The target is a transcriptional regulator from Gammaproteobacteria, possibly just one domain of it.

Target sequence: MELNPAFAEALRELRIRKGKTQDQFASVMSREYVSMLEHGKKSPTLEKVDGLASVLGVHAVSLMVSCYMKKEGIESLSEMFALVERDLTSAR

Starting nanobody, numbered sequentially along the chain: QVQLQESGGGLVQAGGSLRLSCAASERRFVGGLTGWFRQGPGKEREFAAAITRRRGRTYYADSVKGRFTISRDNDKNTVYLQMNSLKPDDTAVYYCAAAFFFFASEVHREGAYHYWGQGTQVTVSS

Folding the sequences together gives this model.
């Protein structure tokens, strides 16, 4: 899956899980921009990722973990965190 | 909001079969993990089976292995539990449950699931 569609799915799923509408992100960006993100039409800056995560009540890394799990076809958190541990520890 | 609805329960004689369905209403996707739990009379709710949405990996409780088959139809956003060779001990309320994220080692635990259906009764007569 391409990165923009993967981010779109990750954002939409978390937004729905948290019971948020696209309008409820107005403090950080327009409803239209959120809609474009959720249709895979935009690639957010790191600042925009932080803003979205703040409104969702999650850590920005959590949003990006969901995004990359979808992009890479990683199915479980166990698999994702094993990859992160390997990459960050290098001694393994 | 994810809502799950079970169907297909009923009364069946021992040795018979039933097929349960779990559909997510109003949402495009059931989460990454869908499971079935069951609660028999006077018993605690227990794990029966689970399936992952993306790869279709299946998990079964020992008590149902070889008799129950879990499957999915992602286009219909529906998960099925085919129950064969039913026994009176299979009598229970069967609950569908879902999670968007999961650890593979936790798929048998109720705490891994964030959304629950209301349950469907399965009664197996002797």
């Amino acid at each position: 899956m391409e990165l923009n569609p993967a981010f779109a799915e990750a954002l939409r799923e978390l937004r729905i899980r948290k019971g948020k509408t696209q309008d409820q992100f107005a403090s950080v960006m327009s409803r239209e921009y959120v809609s474009m993100l959720e249709h895979g039409k935009k690639s957010p800056t790191l600042e925009k990722v932080d803003g979205l995560a703040s409104v969702l009540g999650v850590h920005a890394v959590s949003l990006m973990v969901s995004c990359y799990m979808k992009k890479e076809g990683i199915e479980s958190l166990s698999e994702m965190f094993a990859l992160v541990e390997r990459d960050l520890t290098s001694a393994r | 909001q994810v809502q799950l609805q079970e169907s297909g329960g009923g009364l069946v004689q021992a040795g018979g079969s039933l097929r349960l369905s779990c559909a997510a209403s109003e949402r495009r996707f059931v989460g990454g993990l869908t499971g079935w739990f069951r609660q028999g009379p006077g018993k605690e709710r227990e794990f029966a089976a689970a399936i992952t949405r993306r790869r279709g990996r299946t998990y079964y409780a020992d008590s149902v292995k070889g008799r129950f088959t879990i499957s999915r139809d992602n286009d219909k956003n529906t998960v099925y539990l085919q129950m064969n060779s039913l026994k009176p001990d299979d009598t229970a309320v069967y609950y569908c449950a879902a999670a968007f994220f999961f650890f593979a080692s936790e798929v048998h635990r109720e705490g891994a699931y964030h959304y629950w259906g209301q349950g469907t009764q399965v009664t197996v007569s002797s």

All structures and effects described here come from computation, and none has been measured in an experiment.

## Candidate 1: tyrosine at 102

Q: What does p.Phe102Tyr, in the nanobody's CDR3, do to the starting design?

A: It ranks worse. The binder's Phe102 rests against the target's Glu75 and Ser76, and its backbone hydrogen-bonds to that of target Leu77. Tyrosine adds only a hydroxyl, yet the complex can no longer be modelled reliably. The site may have little room for a polar ring tip.

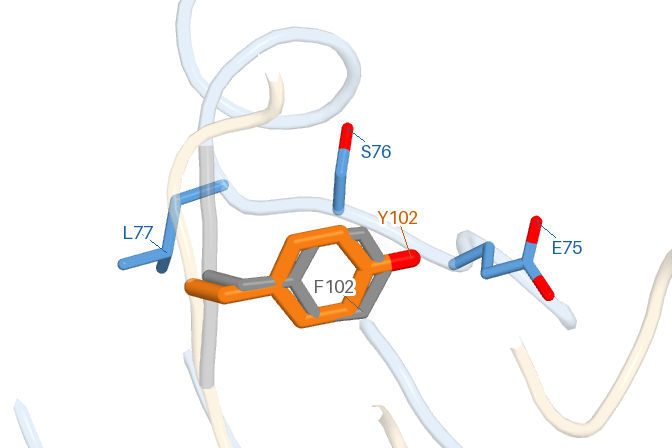
p.Phe102Tyr near target Glu75, Ser76 and Leu77, with the old side chain in gray, the new one in orange and target residues in blue. Only one of the repeated predictions is pictured each time, with dashes for its possible hydrogen bonds; a bond that most other predictions lack is treated as absent in the text.

## Candidate 2: glutamate at 114

Q: How does p.His114Glu, further along CDR3, compare?

A: It brings a predicted gain. The binder's histidine only grazes Arg17, on a target helix, whereas glutamate lies against that arginine and forms a salt bridge with it. Supplying a complementary charge is the likely benefit. This candidate becomes the parent sequence, the design on which further mutations are made.

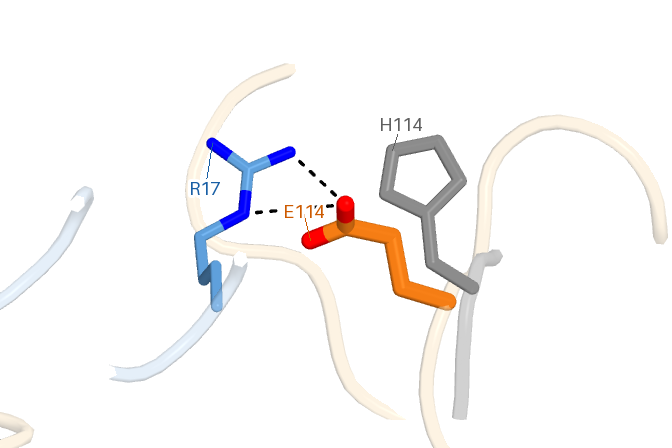
p.His114Glu beside target Arg17.

## Candidate 3: isoleucine at 102

Q: What happens with p.Phe102Ile?

A: The candidate ranks far worse, and no dependable binding pose emerges. Isoleucine is hydrophobic, but it branches close to the backbone and lacks the flat ring that phenylalanine lays on target Glu75 and Ser76. Shape seems to matter here as well as hydrophobicity.

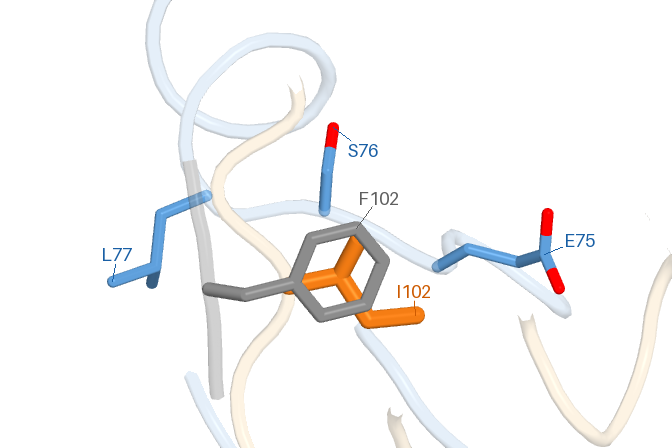
p.Phe102Ile laid onto the earlier design's pose, with target Glu75, Ser76 and Leu77.

## Candidate 4: positions 52, 53 and 102

Q: How does p.Thr52Tyr + p.Arg53Tyr + p.Phe102Thr fare?

A: It comes out far behind in the prediction. In the parent's CDR2, Thr52 hydrogen-bonds to target Glu75 and Arg53 just brushes it. The candidate crowds large rings into both positions while removing the Phe102 ring, and its placement becomes uncertain. The loss cannot be assigned to any one mutation.

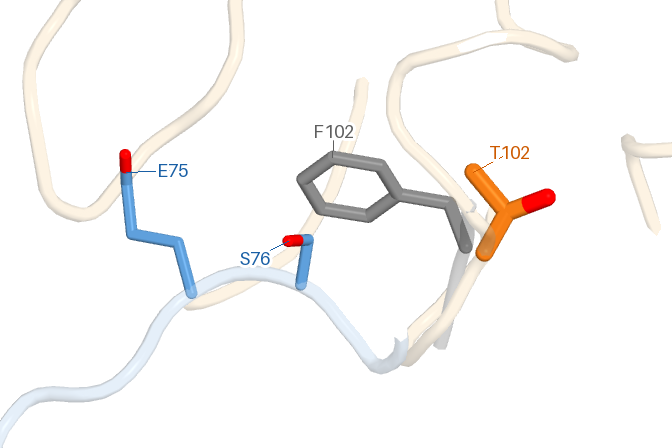
p.Phe102Thr laid onto the earlier design's pose, with target Glu75 and Ser76.

## Candidate 5: positions 54, 100 and 115

Q: What is the effect of p.Arg54Thr + p.Phe100Arg + p.Tyr115Asp?

A: The set is predicted to be severely damaging, leaving no trustworthy pose. In the parent, Arg54 leans on the target loop at Gly73 and Glu75, Phe100 covers target Glu13 and Arg17, and Tyr115 hardly reaches Arg17. Trading the Phe100 ring for a positive charge near Arg17 could be costly, though the other mutations may contribute.

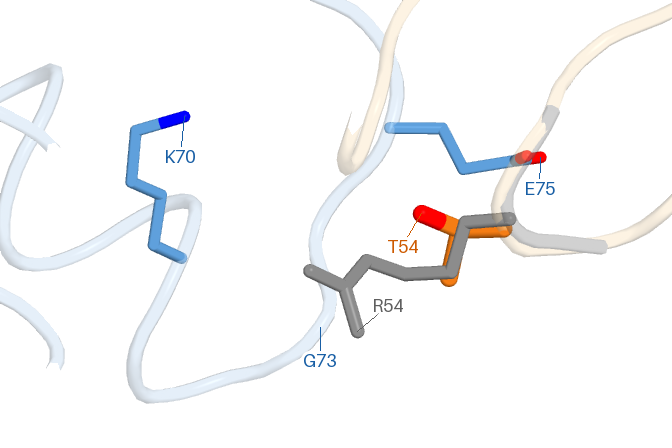
p.Arg54Thr laid onto the earlier design's pose, with target Lys70, Gly73 and Glu75.

## Candidate 6: positions 32, 53 and 109

Q: Where does p.Gly32Arg + p.Arg53Trp + p.Arg109Leu, spanning all three CDRs, land?

A: It comes out ahead in the prediction and becomes the parent sequence. In CDR1, Gly32 has no stable contact, while Arg32 reaches target Met69, albeit near the like charge of target Lys70. Trp53 gives up the arginine's faint touch on target Glu75, and position 109 makes no lasting contact before or after.

Elsewhere, the hydrogen bond to the target's Gly73 backbone passes from binder Arg55 to Arg54. Binder Glu26 loses a salt bridge to target Arg12, and binder Arg28 stops resting on that residue. Covering Met69 may help, but no single mutation can be credited.

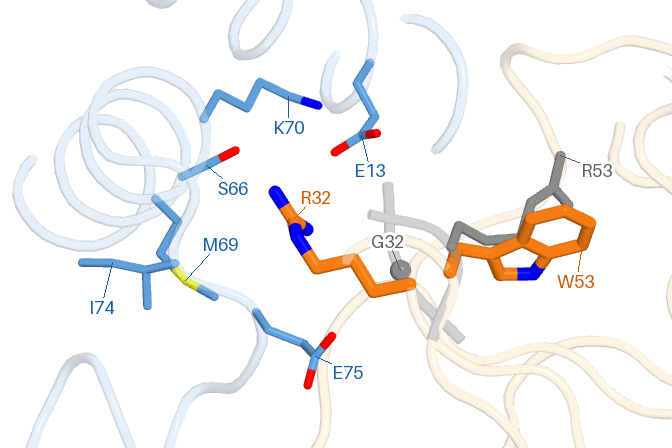
p.Gly32Arg + p.Arg53Trp with target Glu13, Ser66, Met69, Lys70, Ile74 and Glu75.

## Candidate 7: positions 56, 57 and 101

Q: What follows from p.Gly56Tyr + p.Arg57Ala + p.Phe101Ile?

A: A large predicted loss follows, with no reliable model of the complex. The parent's Gly56 and Arg57 only skim target Glu75, but its Phe101 nestles among target Arg17, Ser66, Met69 and Leu77. Isoleucine may fill that space poorly, although the CDR2 mutations could also be responsible.

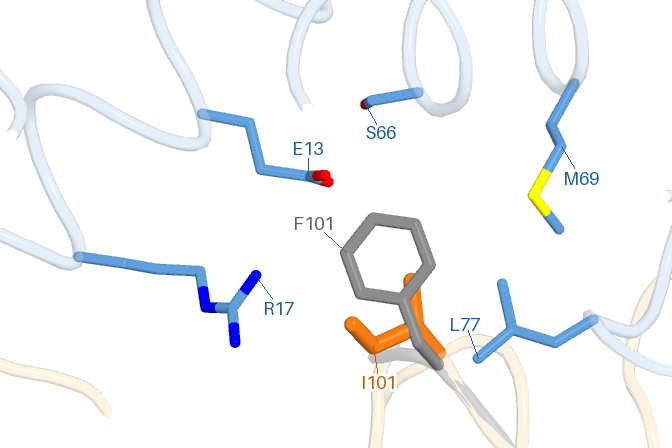
p.Phe101Ile laid onto the earlier design's pose, with target Glu13, Arg17, Ser66, Met69 and Leu77.

## Candidate 8: positions 32, 54 and 115

Q: How does the design respond to p.Arg32Lys + p.Arg54Asn + p.Tyr115His?

A: It ranks far worse. The mutations alter the binder side chains that lie on target Met69 (Arg32), hydrogen-bond to the target's Gly73 backbone (Arg54) and graze target Arg17 (Tyr115). Lysine keeps the charge but lacks arginine's flat tip, and asparagine has much less reach. With the pose now uncertain, the cause remains unresolved.

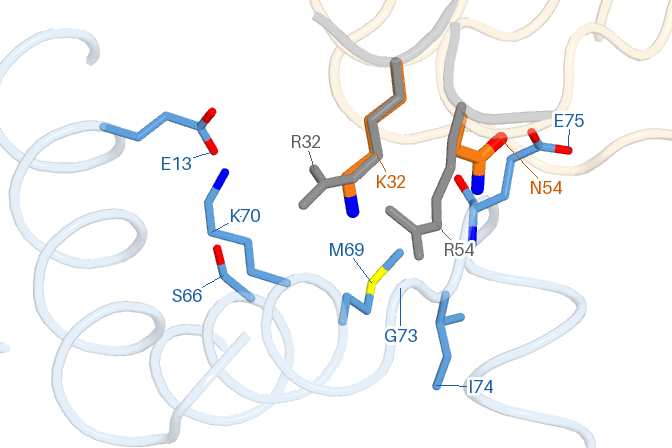
p.Arg32Lys + p.Arg54Asn laid onto the earlier design's pose, with target Glu13, Ser66, Met69, Lys70, Gly73, Ile74 and Glu75.

## Candidate 9: histidine at 102

Q: What does the prediction make of p.Phe102His?

A: The mutation is expected to reduce affinity sharply, and the binder cannot be placed with confidence. Histidine offers a flat ring, but a smaller and more polar one. Together with tyrosine and isoleucine, it suggests that the surface at target Glu75 and Ser76 prefers a ring that is entirely nonpolar.

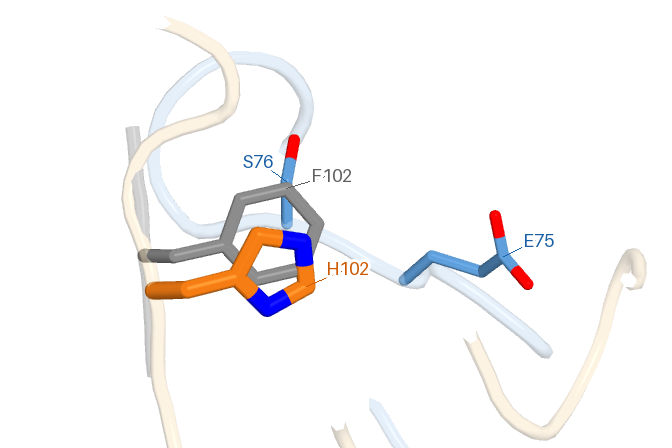
p.Phe102His near target Glu75 and Ser76.

## Candidate 10: tryptophan at 101

Q: How does p.Phe101Trp in CDR3 rank?

A: It falls far behind the parent sequence. Tryptophan still meets target Ser66, Met69 and Leu77 but loses phenylalanine's contact with Arg17, and binder Arg32 comes off Met69. Binder Arg54 gains a contact with target Glu75, and binder Arg28 moves away from the like charge of target Arg12, evidently without compensating. The larger ring probably fits less well and disturbs its neighbors.

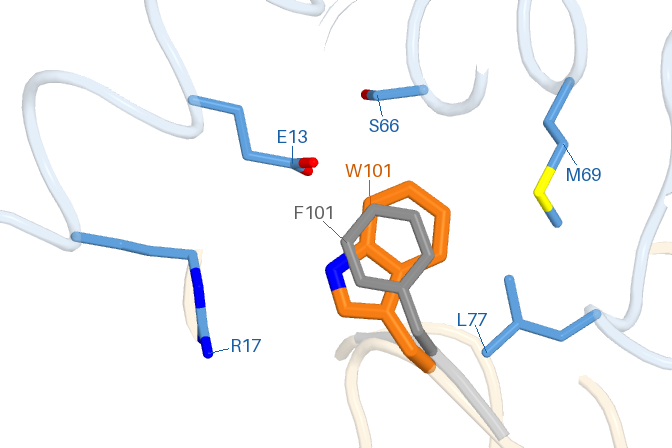
p.Phe101Trp among target Glu13, Arg17, Ser66, Met69 and Leu77.

## Candidate 11: asparagine at 101

Q: And p.Phe101Asn at the same position?

A: This is predicted to be highly damaging. The small polar side chain keeps contact with target Leu77 but lets go of Arg17, Ser66 and Met69. Binder Arg54 also loses its hydrogen bond to the target's Gly73 backbone. Since larger and smaller residues both fare badly, the site appears closely matched to phenylalanine.

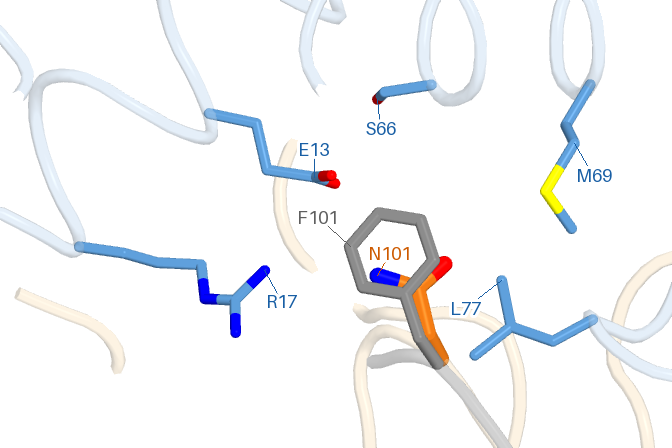
p.Phe101Asn among target Glu13, Arg17, Ser66, Met69 and Leu77.

## Candidate 12: positions 56, 101 and 103

Q: What comes of p.Gly56Tyr + p.Phe101Leu + p.Phe103Pro?

A: The result is a large predicted loss, with no credible pose. The binder gives up both the Phe101 ring and the Phe103 ring, which lies on target Leu77, Ser78 and Phe81. Proline also restricts the CDR3 backbone, and tyrosine adds bulk at position 56, at the edge of target Glu75. Any of these could contribute.

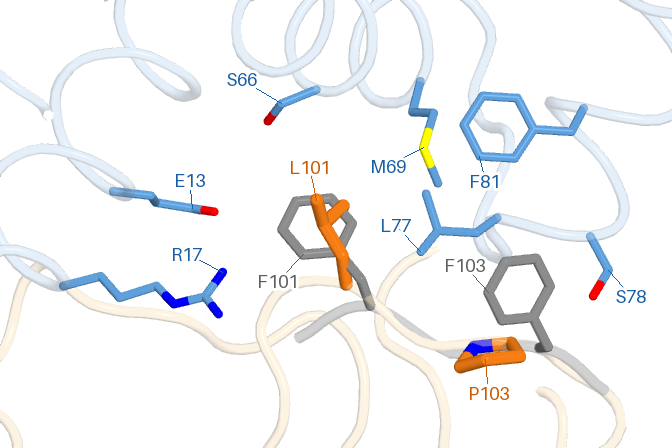
p.Phe101Leu + p.Phe103Pro with target Glu13, Arg17, Ser66, Met69, Leu77, Ser78 and Phe81.

## Candidate 13: aspartate at 104

Q: What does p.Ala104Asp in CDR3 do?

A: It is expected to enhance affinity, and it joins the parent sequence. Alanine offers only a backbone hydrogen bond to target Ser78. Aspartate keeps that bond, settles against Ser78 and adds a hydrogen bond to target Ser76. A short carboxylate plausibly suits these serines, where the target's loop enters a helix.

Binder Phe103 loses its contact with Ser78, but CDR2 engages target Glu75 more fully, through a backbone hydrogen bond from Arg54 and a salt bridge from Arg57.

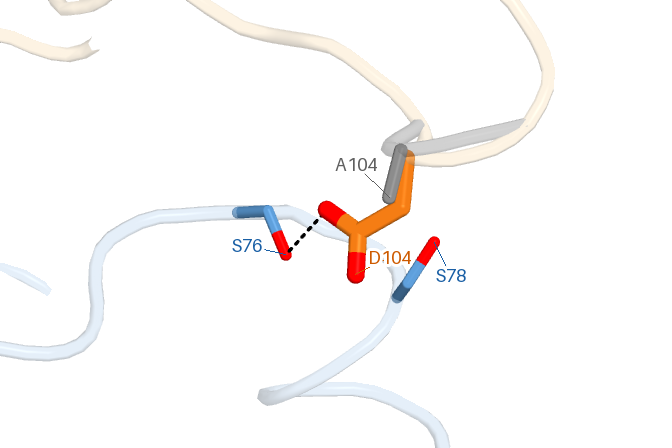
p.Ala104Asp beside target Ser76 and Ser78.

## Candidate 14: glutamine at 52

Q: How does p.Thr52Gln in CDR2 compare with the parent sequence?

A: It ranks worse. Glutamine still touches target Glu75 but lacks threonine's hydrogen bond to it, and the salt bridge from binder Arg57 disappears too. Binder Arg32 and the Trp53 backbone pick up contacts with Glu75, and binder Glu114 rests more closely on target Arg17. These apparently fail to replace what the short hydroxyl side chain provides.

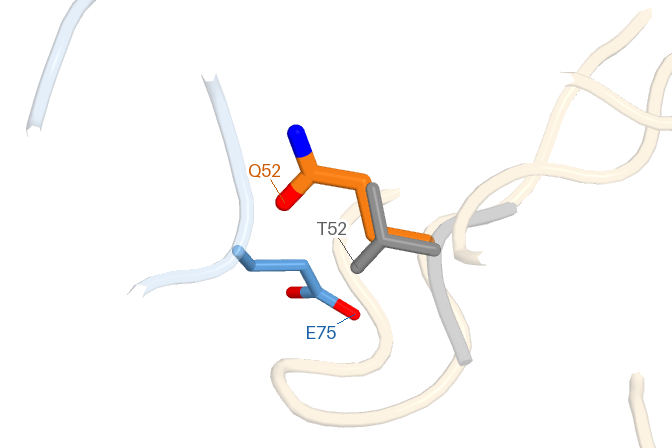
p.Thr52Gln beside target Glu75.

## Candidate 15: serine at 55

Q: What is the outcome of p.Arg55Ser, also in CDR2?

A: It is predicted to be tolerated, ranking about level, and the parent sequence keeps Arg55. Serine gives up the arginine's salt bridge with target Glu79 and its close fit against Glu75. It retains the backbone hydrogen bond to Glu75 and adds one from its side chain, which may offset those losses.

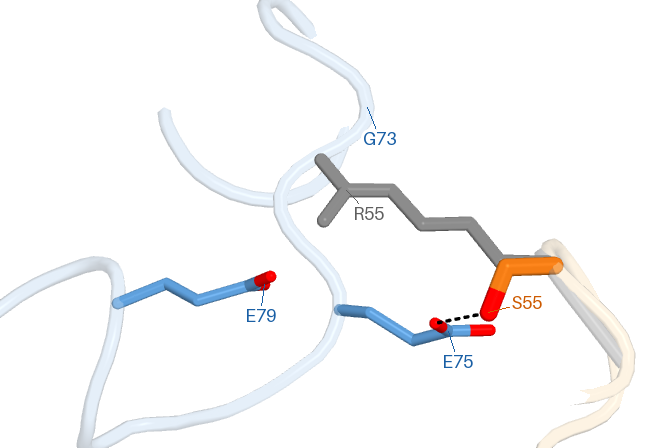
p.Arg55Ser with target Gly73, Glu75 and Glu79.

## Candidate 16: valine at 102

Q: Where does p.Phe102Val leave the design?

A: It comes out far behind in the prediction, without a dependable pose. Like isoleucine, valine is branched and ringless, and it is smaller still. It probably cannot cover target Glu75 and Ser76, or support the backbone pairing with Leu77, as phenylalanine does.

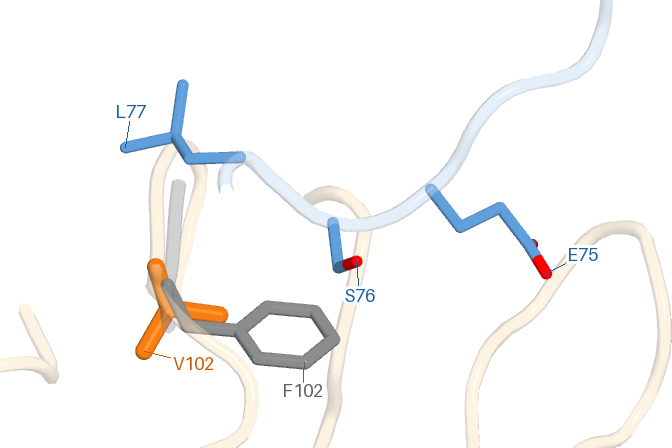
p.Phe102Val laid onto the earlier design's pose, with target Glu75, Ser76 and Leu77.

## Candidate 17: aspartate at 114

Q: What does p.Glu114Asp change?

A: The ranking is essentially unchanged, so Glu114 stays. Aspartate preserves the salt bridge with target Arg17, although binder Phe101 loses touch with that arginine and binder Arg54 loses its backbone hydrogen bond to target Glu75. Charge seems to count for more than length here.

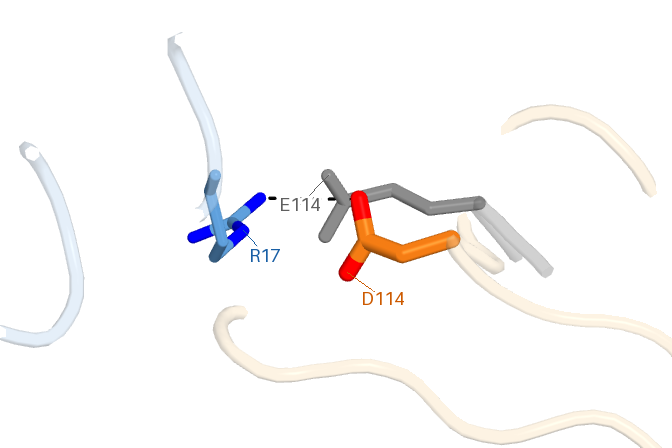
p.Glu114Asp beside target Arg17.

## The resulting design

The best design overall is candidate 13, carrying p.Gly32Arg + p.Arg53Trp + p.Ala104Asp + p.Arg109Leu + p.His114Glu. It ranks far better than the starting nanobody, and its interface is predicted with confidence.

Final sequence: QVQLQESGGGLVQAGGSLRLSCAASERRFVGRLTGWFRQGPGKEREFAAAITWRRGRTYYADSVKGRFTISRDNDKNTVYLQMNSLKPDDTAVYYCAAAFFFFDSEVHLEGAYEYWGQGTQVTVSS

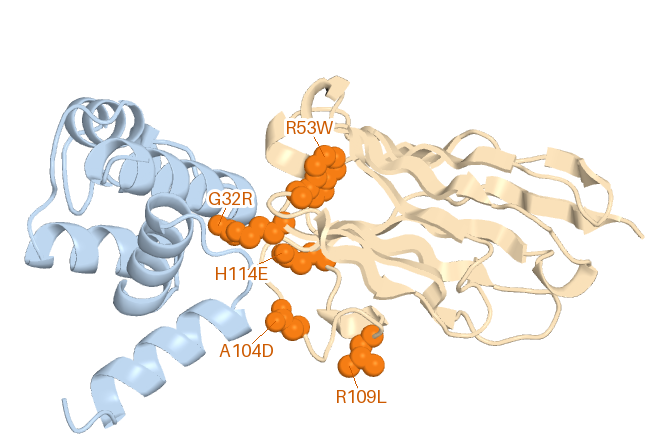
The whole final complex, with the target in pale blue, the binder in pale orange and side chains that differ from the start as orange spheres.

## What this target wants

The predictions favor an aromatic core in the binder's CDR3. Phe100 covers target Glu13 and Arg17, Phe101 sits among Arg17, Ser66, Met69 and Leu77, Phe102 lies on Glu75 and Ser76 while pairing with the Leu77 backbone, and Phe103 meets Leu77 and Phe81. The evidence for phenylalanine is strongest at 101 and 102, since 100 and 103 are only mutated in combinations.

Around that core, they favor acidic binder side chains: aspartate at 104 for target Ser76 and Ser78, and glutamate or aspartate at 114 for target Arg17. In CDR2 they favor hydrogen-bond donors and positive charge facing the target's Gly73 and Glu75, supplied by Thr52, Arg54 and Arg57, with either arginine or serine at 55. Binder Arg32 adds contact with target Met69, though its individual value is unknown.

The changes to avoid, according to the predictions, are lengthening binder Thr52 to glutamine and, above all, replacing Phe101 or Phe102, even with another aromatic residue.